Scientist: The starting design is a nanobody against L-2,4-diaminobutyric acid acetyltransferase from Bacillaceae.

The target sequence is: MTLTSIKTRTFRHPNINDGKKVWELVREIDVLDLNSSYYYLILCEYFSNTCMVAENEGEIVGFVSGFRHPEHHDILFVWQVAVAKSERGEGLATTLIQKLLKSDECSDIKAIQTTISPSNKASLALFRKLSEHLGANMVKTLRFSSDAFPGNEHEAEQTYEISPILGNGKEED

The nanobody, numbered sequentially along its chain, is: QVQLVESGGGLVQPGRSLRLSCAASGYDIEFGLSAWYRQAPGKQRELVASIGTFDKTKYADSVKGRFTISRDNGKNTVYLQMNSLKPEDTAVYYCNVDAGDYWGQGTQVTVSS

Predicted complex (target, then binder):
Amino acid sequence: MTLTSIKTRTFRHPNINDGKKVWELVREIDVLDLNSSYYYLILCEYFSNTCMVAENEGEIVGFVSGFRHPEHHDILFVWQVAVAKSERGEGLATTLIQKLLKSDECSDIKAIQTTISPSNKASLALFRKLSEHLGANMVKTLRFSSDAFPGNEHEAEQTYEISPILGNGKEED
Amino acid sequence: QVQLVESGGGLVQPGRSLRLSCAASGYDIEFGLSAWYRQAPGKQRELVASIGTFDKTKYADSVKGRFTISRDNGKNTVYLQMNSLKPEDTAVYYCNVDAGDYWGQGTQVTVSS
Repeated sequence: MTLTSIKTRTFRHPNINDGKKVWELVREIDVLDLNSSYYYLILCEYFSNTCMVAENEGEIVGFVSGFRHPEHHDILFVWQVAVAKSERGEGLATTLIQKLLKSDECSDIKAIQTTISPSNKASLALFRKLSEHLGANMVKTLRFSSDAFPGNEHEAEQTYEISPILGNGKEED
Repeated sequence: QVQLVESGGGLVQPGRSLRLSCAASGYDIEFGLSAWYRQAPGKQRELVASIGTFDKTKYADSVKGRFTISRDNGKNTVYLQMNSLKPEDTAVYYCNVDAGDYWGQGTQVTVSS
């Protein structure tokens, strides 16, 4: 049971009707790249099983998008995590990812990957906290130098992997 | 506003058992690392046991086999079952949730004849 002192939030996979609202949420977040509205419709329709939304009183207040690694289908790549300003500081971002991992559709996920620019301290802190909650290790696996981007204006991107993910009810040795 | 209320401490004889409880409000313990720490007089606070999101547990070597951490997500409460208590288990026990972010006030456990 959710305690009355905890905000009443509903977590579910998105559907196509959420695409506009998700786009609007991401638009309000300065540090995230805003993609086309069509992109969010595609995510919510065709990638819904690896995405999650949080609702509070009918309003979308959180969104996580991801996809299964195309060559290692038990790895979830976490792409964007968006949390409304009104919900910040309450752990919603890590909760969204964990709700997604606990969903039936992700029960076979063994690891998470994500990419983080070295200067993005907030994302680093988020995924370190997530690894602590999961009892998992967070390690670097791949790096894209700034030279790989046009004009050398883009910061390097570092791939991180969080593993192992223990599925629902599974005991760790 | 996160609040943690510990209970279940007390004075007991060696070999007896106690069950500590940590009731949380303002934080959902299902989606975080919860832990019990203890601090004996003159010593540093040490991890006793922790439990993560998928129920992955960790125990200090000194308590393995005697203590069990658990939680009841419906009551939003973390437990520490302490069996076969020894004088060296005497300490203030602190509940910790959200992987170090929130601490309880502590509850005294004293094991003495």

How does it sit?

Colleague: Every structure and outcome here is computed, with nothing measured. The nanobody lies against helical stretches around the target's Q98 to K102 and K129 to L134, and against neighbouring loops. In CDR1, E30 forms a salt bridge with target K102, F31 rests on Q98, K99 and K102, and the L33 backbone hydrogen-bonds to H133. In CDR2, T53 makes hydrogen bonds, F54 covers a largely hydrophobic patch, and K56 reaches target G135 and L166. In CDR3, D98 and D101 engage target K129. Framework R71 lies near the like-charged target K102.

Scientist: Take F54Y in CDR2. The phenylalanine lies against the target's L101, K102, L134 and I165 through N168. What does an added hydroxyl do?

Colleague: It is expected to reduce affinity sharply. The variant has no reliable docked position, so its contacts cannot be read. The hydroxyl may be hard to accommodate among those leucines and the isoleucine.

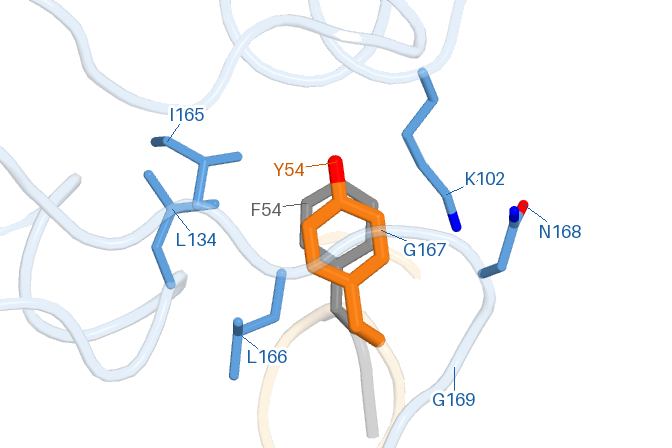
F54Y is shown near target K102, L134 and I165 to G169, with the old side chain gray, the new one orange and target residues blue. Here and below, any dashes link polar atoms that lie close in one sampled model; only those that persist from model to model count as bonds in the text.

Scientist: What about F54T, putting a small side chain on that same patch?

Colleague: That is predicted to be strongly deleterious, and the binding mode becomes uncertain. Threonine is short and partly polar, so it probably covers the hydrophobic surface poorly.

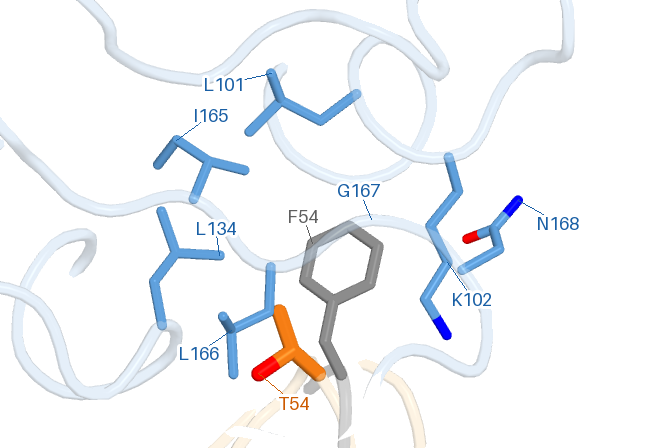
F54T is laid onto the earlier design's pose, beside target L101, K102, L134 and I165 to N168.

Scientist: In CDR3, A99 only grazes the target's K129, E132 and H133. How does A99E fare?

Colleague: It is predicted to destabilize the complex severely, leaving no trustworthy arrangement. Although glutamate could in principle pair with K129, it also brings bulk and a negative charge close to E132, and either might be the trouble.

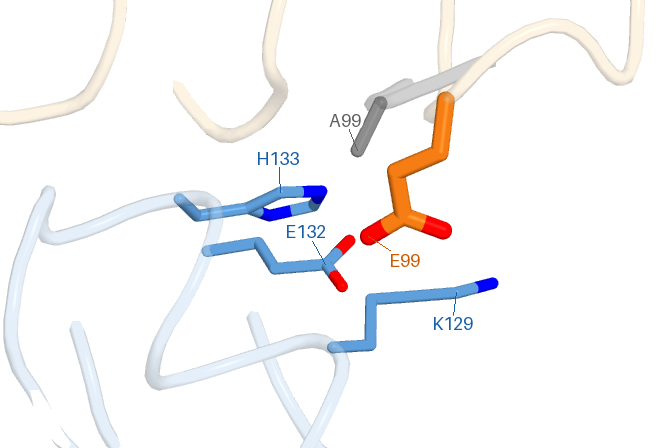
A99E appears with target K129, E132 and H133.

Scientist: Next door, the nanobody's D98 hydrogen-bonds to target H133, and through its backbone to K129. And D98V?

Colleague: A large loss of affinity is expected, with no dependable pose. Valine branches close to the backbone and may crowd this spot or distort the loop, though that is only an inference.

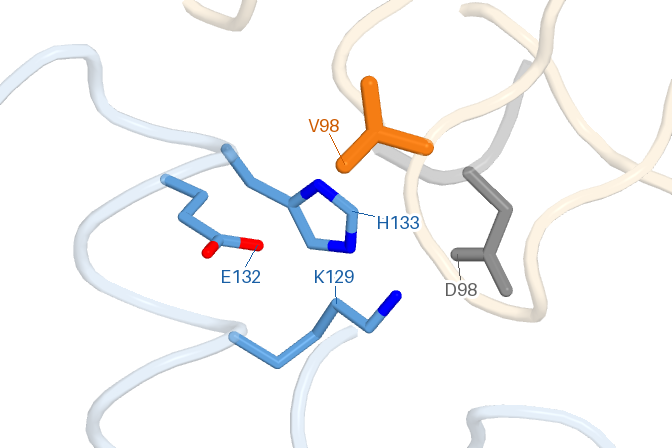
D98V is overlaid on the earlier design's pose, with target K129, E132 and H133.

Scientist: K56 in CDR2 touches target G135 and L166, and hydrogen-bonds to the G135 backbone. What happens with K56N?

Colleague: The mutation is predicted to be neutral, so lysine stays. Asparagine gives up those contacts and bonds to the backbone of target L134. One backbone partner seems to substitute for another, which suggests the positive charge is dispensable.

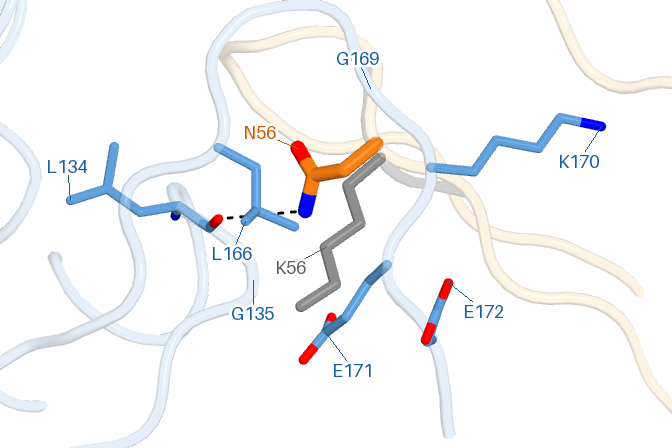
K56N is drawn with target L134, G135, L166 and G169 to E172.

Scientist: T53, also in CDR2, hydrogen-bonds to target Q98 and the H133 backbone, while its own backbone bonds to K102 and H133. Does T53N suit that site?

Colleague: It is predicted to be highly deleterious, and the nanobody cannot be placed with confidence. Asparagine can form hydrogen bonds too, but its amide reaches farther than threonine's hydroxyl and probably misses the geometry this network needs.

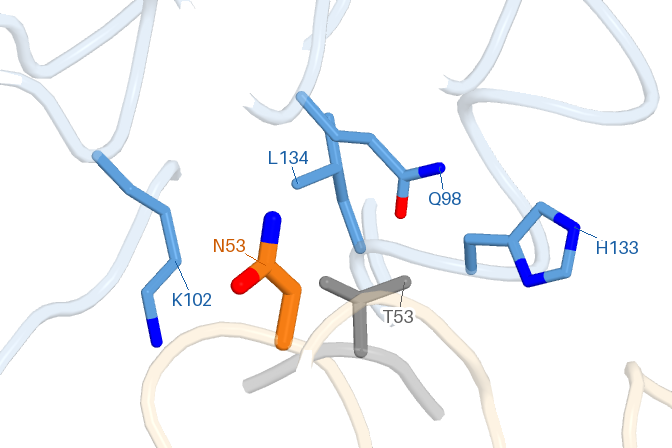
T53N sits among target Q98, K102, H133 and L134.

Scientist: Back to F54, on the patch around target L101, L134 and I165. What does F54L give?

Colleague: On the starting design, it is expected to reduce affinity greatly. No convincing pose emerges. Leucine keeps the hydrophobic character with less surface, but there are no reliable contacts to explain the loss.

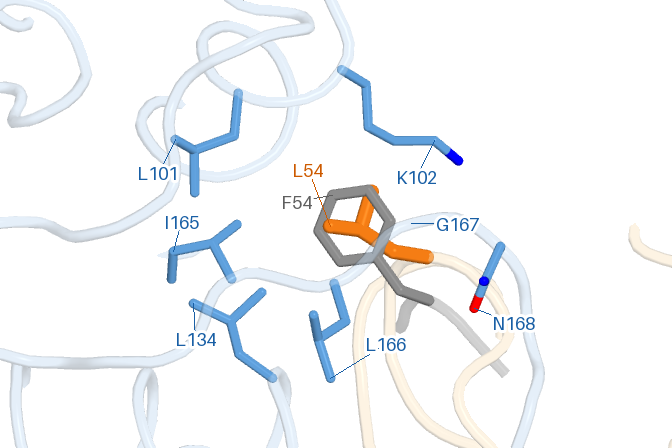
F54L is shown against target L101, K102, L134 and I165 to N168.

Scientist: And D98G, removing the side chain that bonds to target H133 from a residue whose backbone bonds to K129?

Colleague: That is predicted to stabilize the complex, and it becomes the best design so far. The H133 bond disappears, but G98 keeps the backbone bond to K129, and the neighbouring A99 gains one as well. Glycine may let CDR3 settle against the helix where aspartate or valine gets in the way. It also suggests that losing the H133 bond was not valine's main problem.

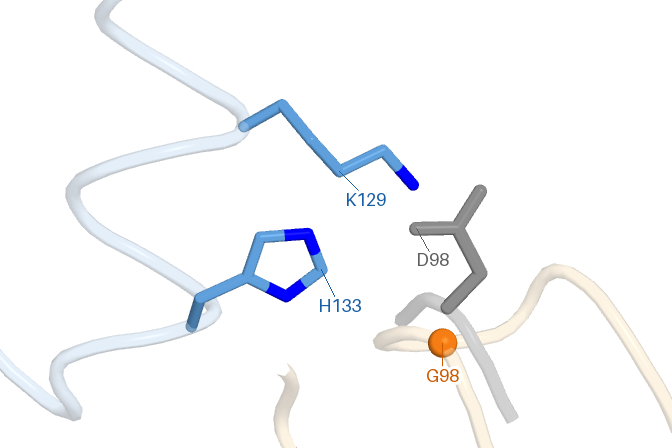
D98G is pictured with target K129 and H133.

Scientist: With G98 in place, A99 has that backbone bond to target K129. What about A99I?

Colleague: Affinity is expected to fall, so alanine stays. Isoleucine presses against target K129, E132 and H133, but the backbone bond is gone, and the nanobody's K56 loses contact with L166. Taken with the glutamate result, this suggests that a larger side chain displaces the loop.

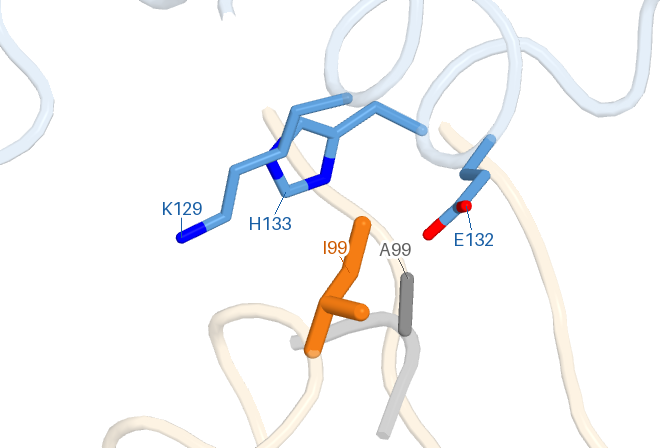
A99I is drawn beside target K129, E132 and H133.

Scientist: In CDR1, L33 hydrogen-bonds to target H133 through its backbone. How does L33V compare with the best design so far?

Colleague: It is predicted to be deleterious. Valine keeps the bond and touches E132 and H133. Elsewhere, K56 gains bonds to the target's L134 and P164 backbones and contact with G167, while F54 loses G167. These changes don't readily explain the outcome, and added contacts clearly need not mean a better design.

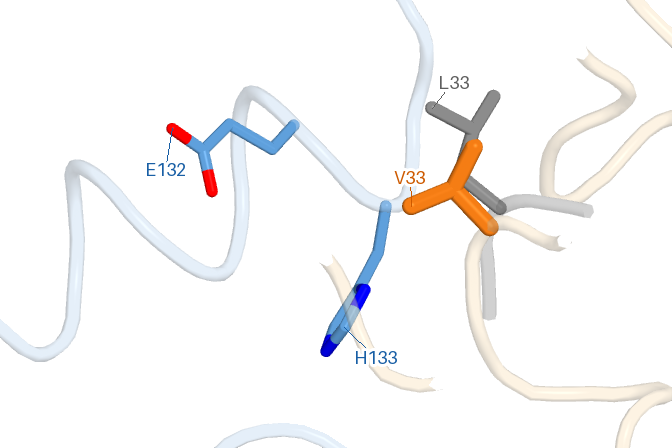
L33V appears next to target E132 and H133.

Scientist: Then L33Y, a larger residue at that same backbone link to H133?

Colleague: The complex is predicted to be greatly destabilized, with its geometry left in doubt. The ring may be too big for the space by E132 and H133. Since valine also falls short, leucine's particular shape seems to matter.

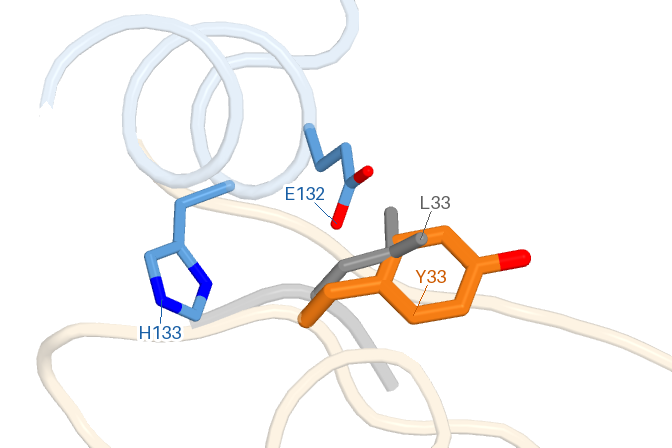
L33Y is shown alongside target E132 and H133.

Scientist: Its CDR1 neighbour G32 makes only glancing contact with target Q98 and H133. What does G32E do?

Colleague: It is expected to reduce affinity drastically, and no credible pose remains. G32 lies between two residues whose backbones bond to the target, so a long charged side chain might crowd the interface or reshape that stretch.

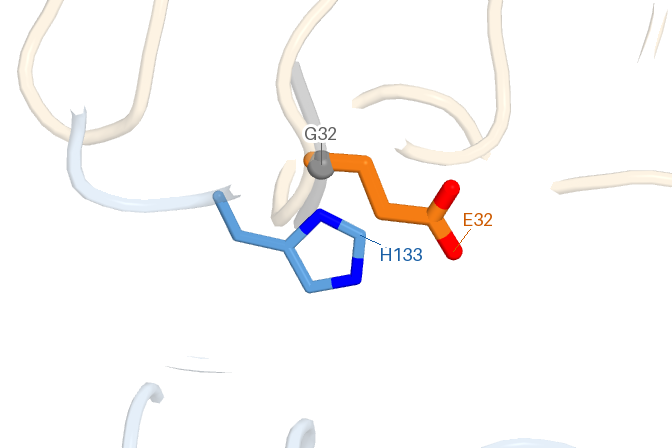
G32E is placed on the earlier design's pose, near target H133.

Scientist: G52 in CDR2 just brushes target H133. How about G52A?

Colleague: This one is expected to enhance affinity, and it joins D98G in the best design so far. A52 now rests on target L134, and the adjacent T53 gains contact with that leucine too. The methyl group plausibly fills a small gap, and alanine may also restrain the loop.

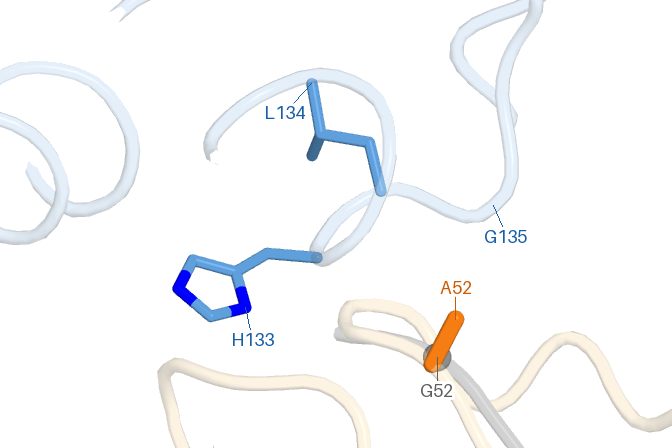
G52A is pictured with target H133, L134 and G135.

Scientist: T53 now touches target Q98 and L134, and hydrogen-bonds to Q98 and the H133 backbone. What follows from T53K?

Colleague: The mutation is predicted to be severely deleterious, without a well-defined complex. Lysine is much longer and brings positive charge near target K102. As with asparagine, the likely problem is that it cannot reproduce threonine's short, closely fitted hydrogen bonds.

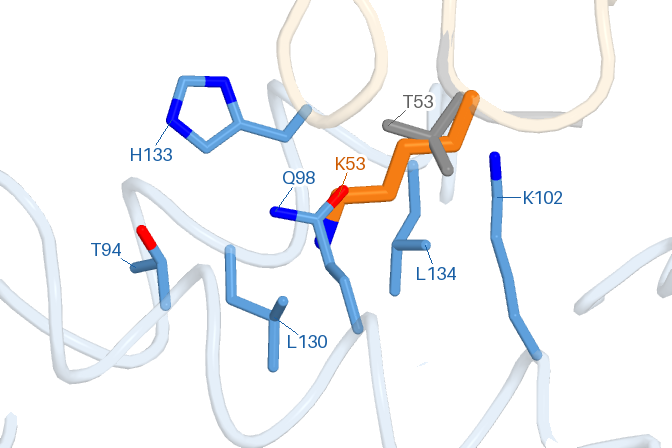
T53K is superposed on the earlier design's pose, among target T94, Q98, K102, L130, H133 and L134.

Scientist: In this design, F54 contacts target L101, K102, L134, I165, G167 and N168. What about F54H?

Colleague: A steep drop in affinity is expected. Histidine retains contact only with K102 and loses the hydrophobic partners. A ring alone is apparently not enough, and this polar one seems poorly matched to the patch.

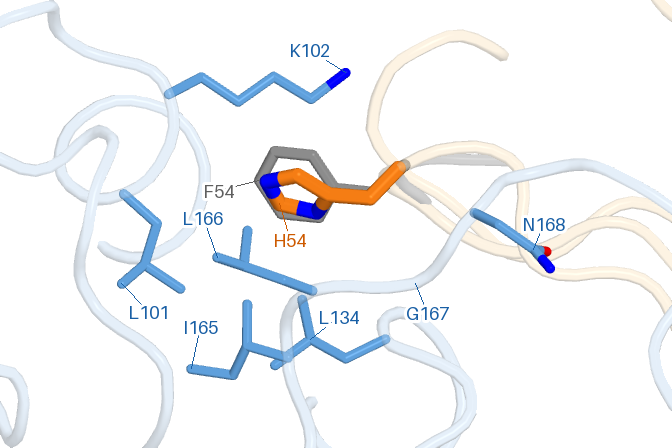
F54H is drawn with target L101, K102, L134 and I165 to N168.

Scientist: F31 in CDR1 lies across target Q98, K99 and K102, with a backbone bond to Q98. And F31P?

Colleague: That is predicted to destabilize the complex substantially. The backbone bond survives, but the packing along the helix vanishes. The nanobody's F54 also loses L134, and G98 loses its bond to K129, although A99 picks up H133. The phenyl ring probably helps seat the whole nanobody, and proline's constrained backbone may add to the disruption.

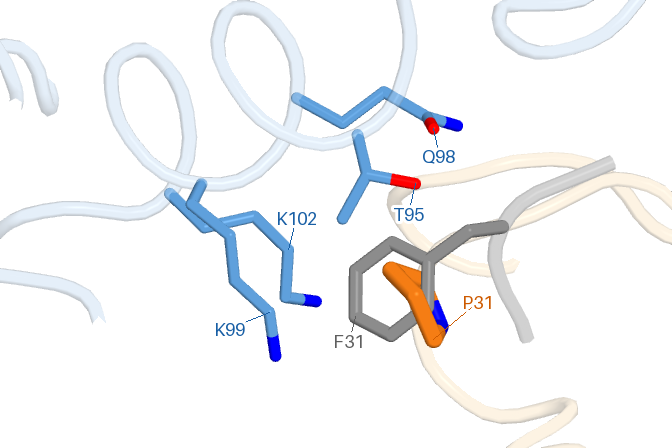
F31P is shown by target T95, Q98, K99 and K102.

Scientist: What about F54L on the design carrying G52A+D98G, where F54 spans target L101, K102, L134, I165, G167 and N168?

Colleague: Here it is predicted to be beneficial, giving a new best design so far. Leucine keeps L101, K102, L134 and I165 and lets go of G167 and N168. The nanobody's L33 and T53 gain packing against H133, and the T53 backbone bonds to K102 again, while T53 loses L134 and A99 loses its bond to K129. The same mutation is strongly unfavorable in the predictions for the starting design, so context matters. The earlier changes may position the nanobody so that a smaller hydrophobic residue fits, but nothing separates the role of G52A from that of D98G.

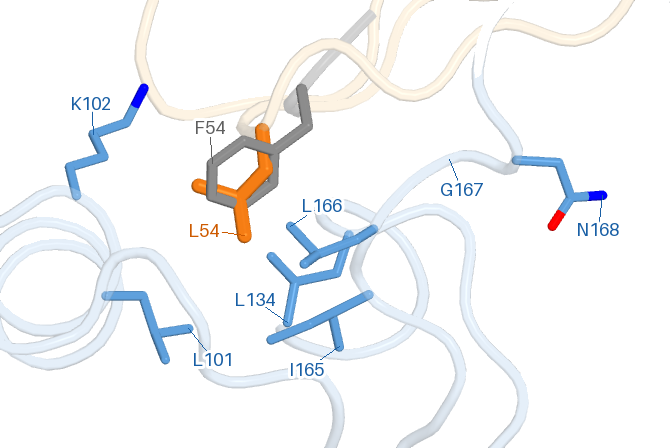
F54L, in the G52A+D98G background, appears with target L101, K102, L134 and I165 to N168.

Scientist: A52 rests on target L134. What does A52S change?

Colleague: Its predicted effect is neutral, and alanine is retained. Serine still touches L134, while the nanobody's L54 loses contact with K102. A small side chain seems sufficient here, with no evident gain from the hydroxyl.

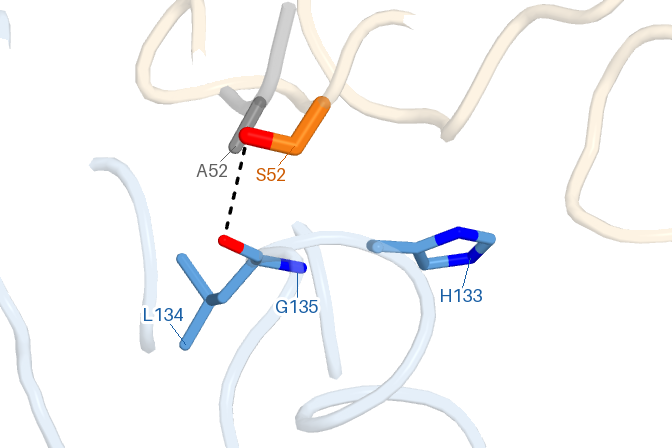
A52S is shown beside target H133, L134 and G135.

Scientist: Which design comes out best overall?

Colleague: The one carrying G52A+F54L+D98G. It is expected to enhance affinity greatly over the start, and its interface is modelled with confidence.

Its sequence is: QVQLVESGGGLVQPGRSLRLSCAASGYDIEFGLSAWYRQAPGKQRELVASIATLDKTKYADSVKGRFTISRDNGKNTVYLQMNSLKPEDTAVYYCNVGAGDYWGQGTQVTVSS

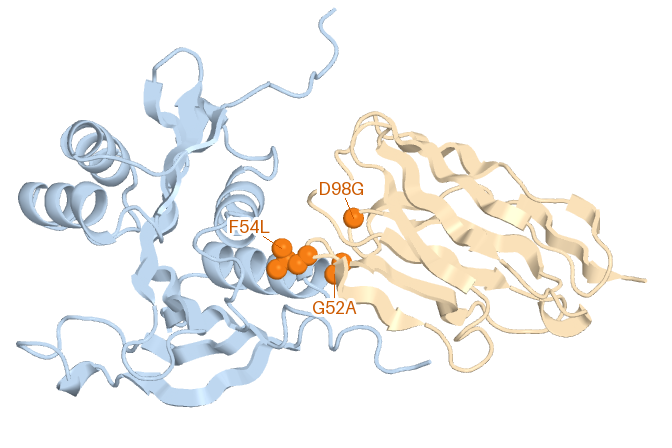
The whole final complex has the target in pale blue and the nanobody in pale orange, with side chains that differ from the start as orange spheres.

Scientist: So what does this target want from a binder?

Colleague: The predictions favor a close fit to its helices, combining hydrophobic packing with backbone hydrogen bonds. On the nanobody, that means phenylalanine at 31 along target T95, Q98, K99 and K102, leucine at 33 against E132 and H133, and threonine at 53 linking Q98, K102 and H133. Position 54 needs a sizeable nonpolar side chain for target L101, L134 and I165, with phenylalanine preferred in the starting design and leucine once A52 and G98 are present.

Small residues are favored around these anchors: glycine at 32 and 98, alanine at 99, and alanine or serine at 52. Position 56 accepts lysine or asparagine, both bonding to the target's backbone. The salt bridges from E30 to target K102 and from D101 to target K129 are present in both the starting and final designs, though no variant tests them.

The predictions argue against polar side chains at 54, longer ones at 53, proline at 31, valine or tyrosine at 33, and added bulk at 32, 98 or 99. A residue that hardly touches this target may still have no room to grow, and a mutation rejected in one design can deserve another look after the interface changes.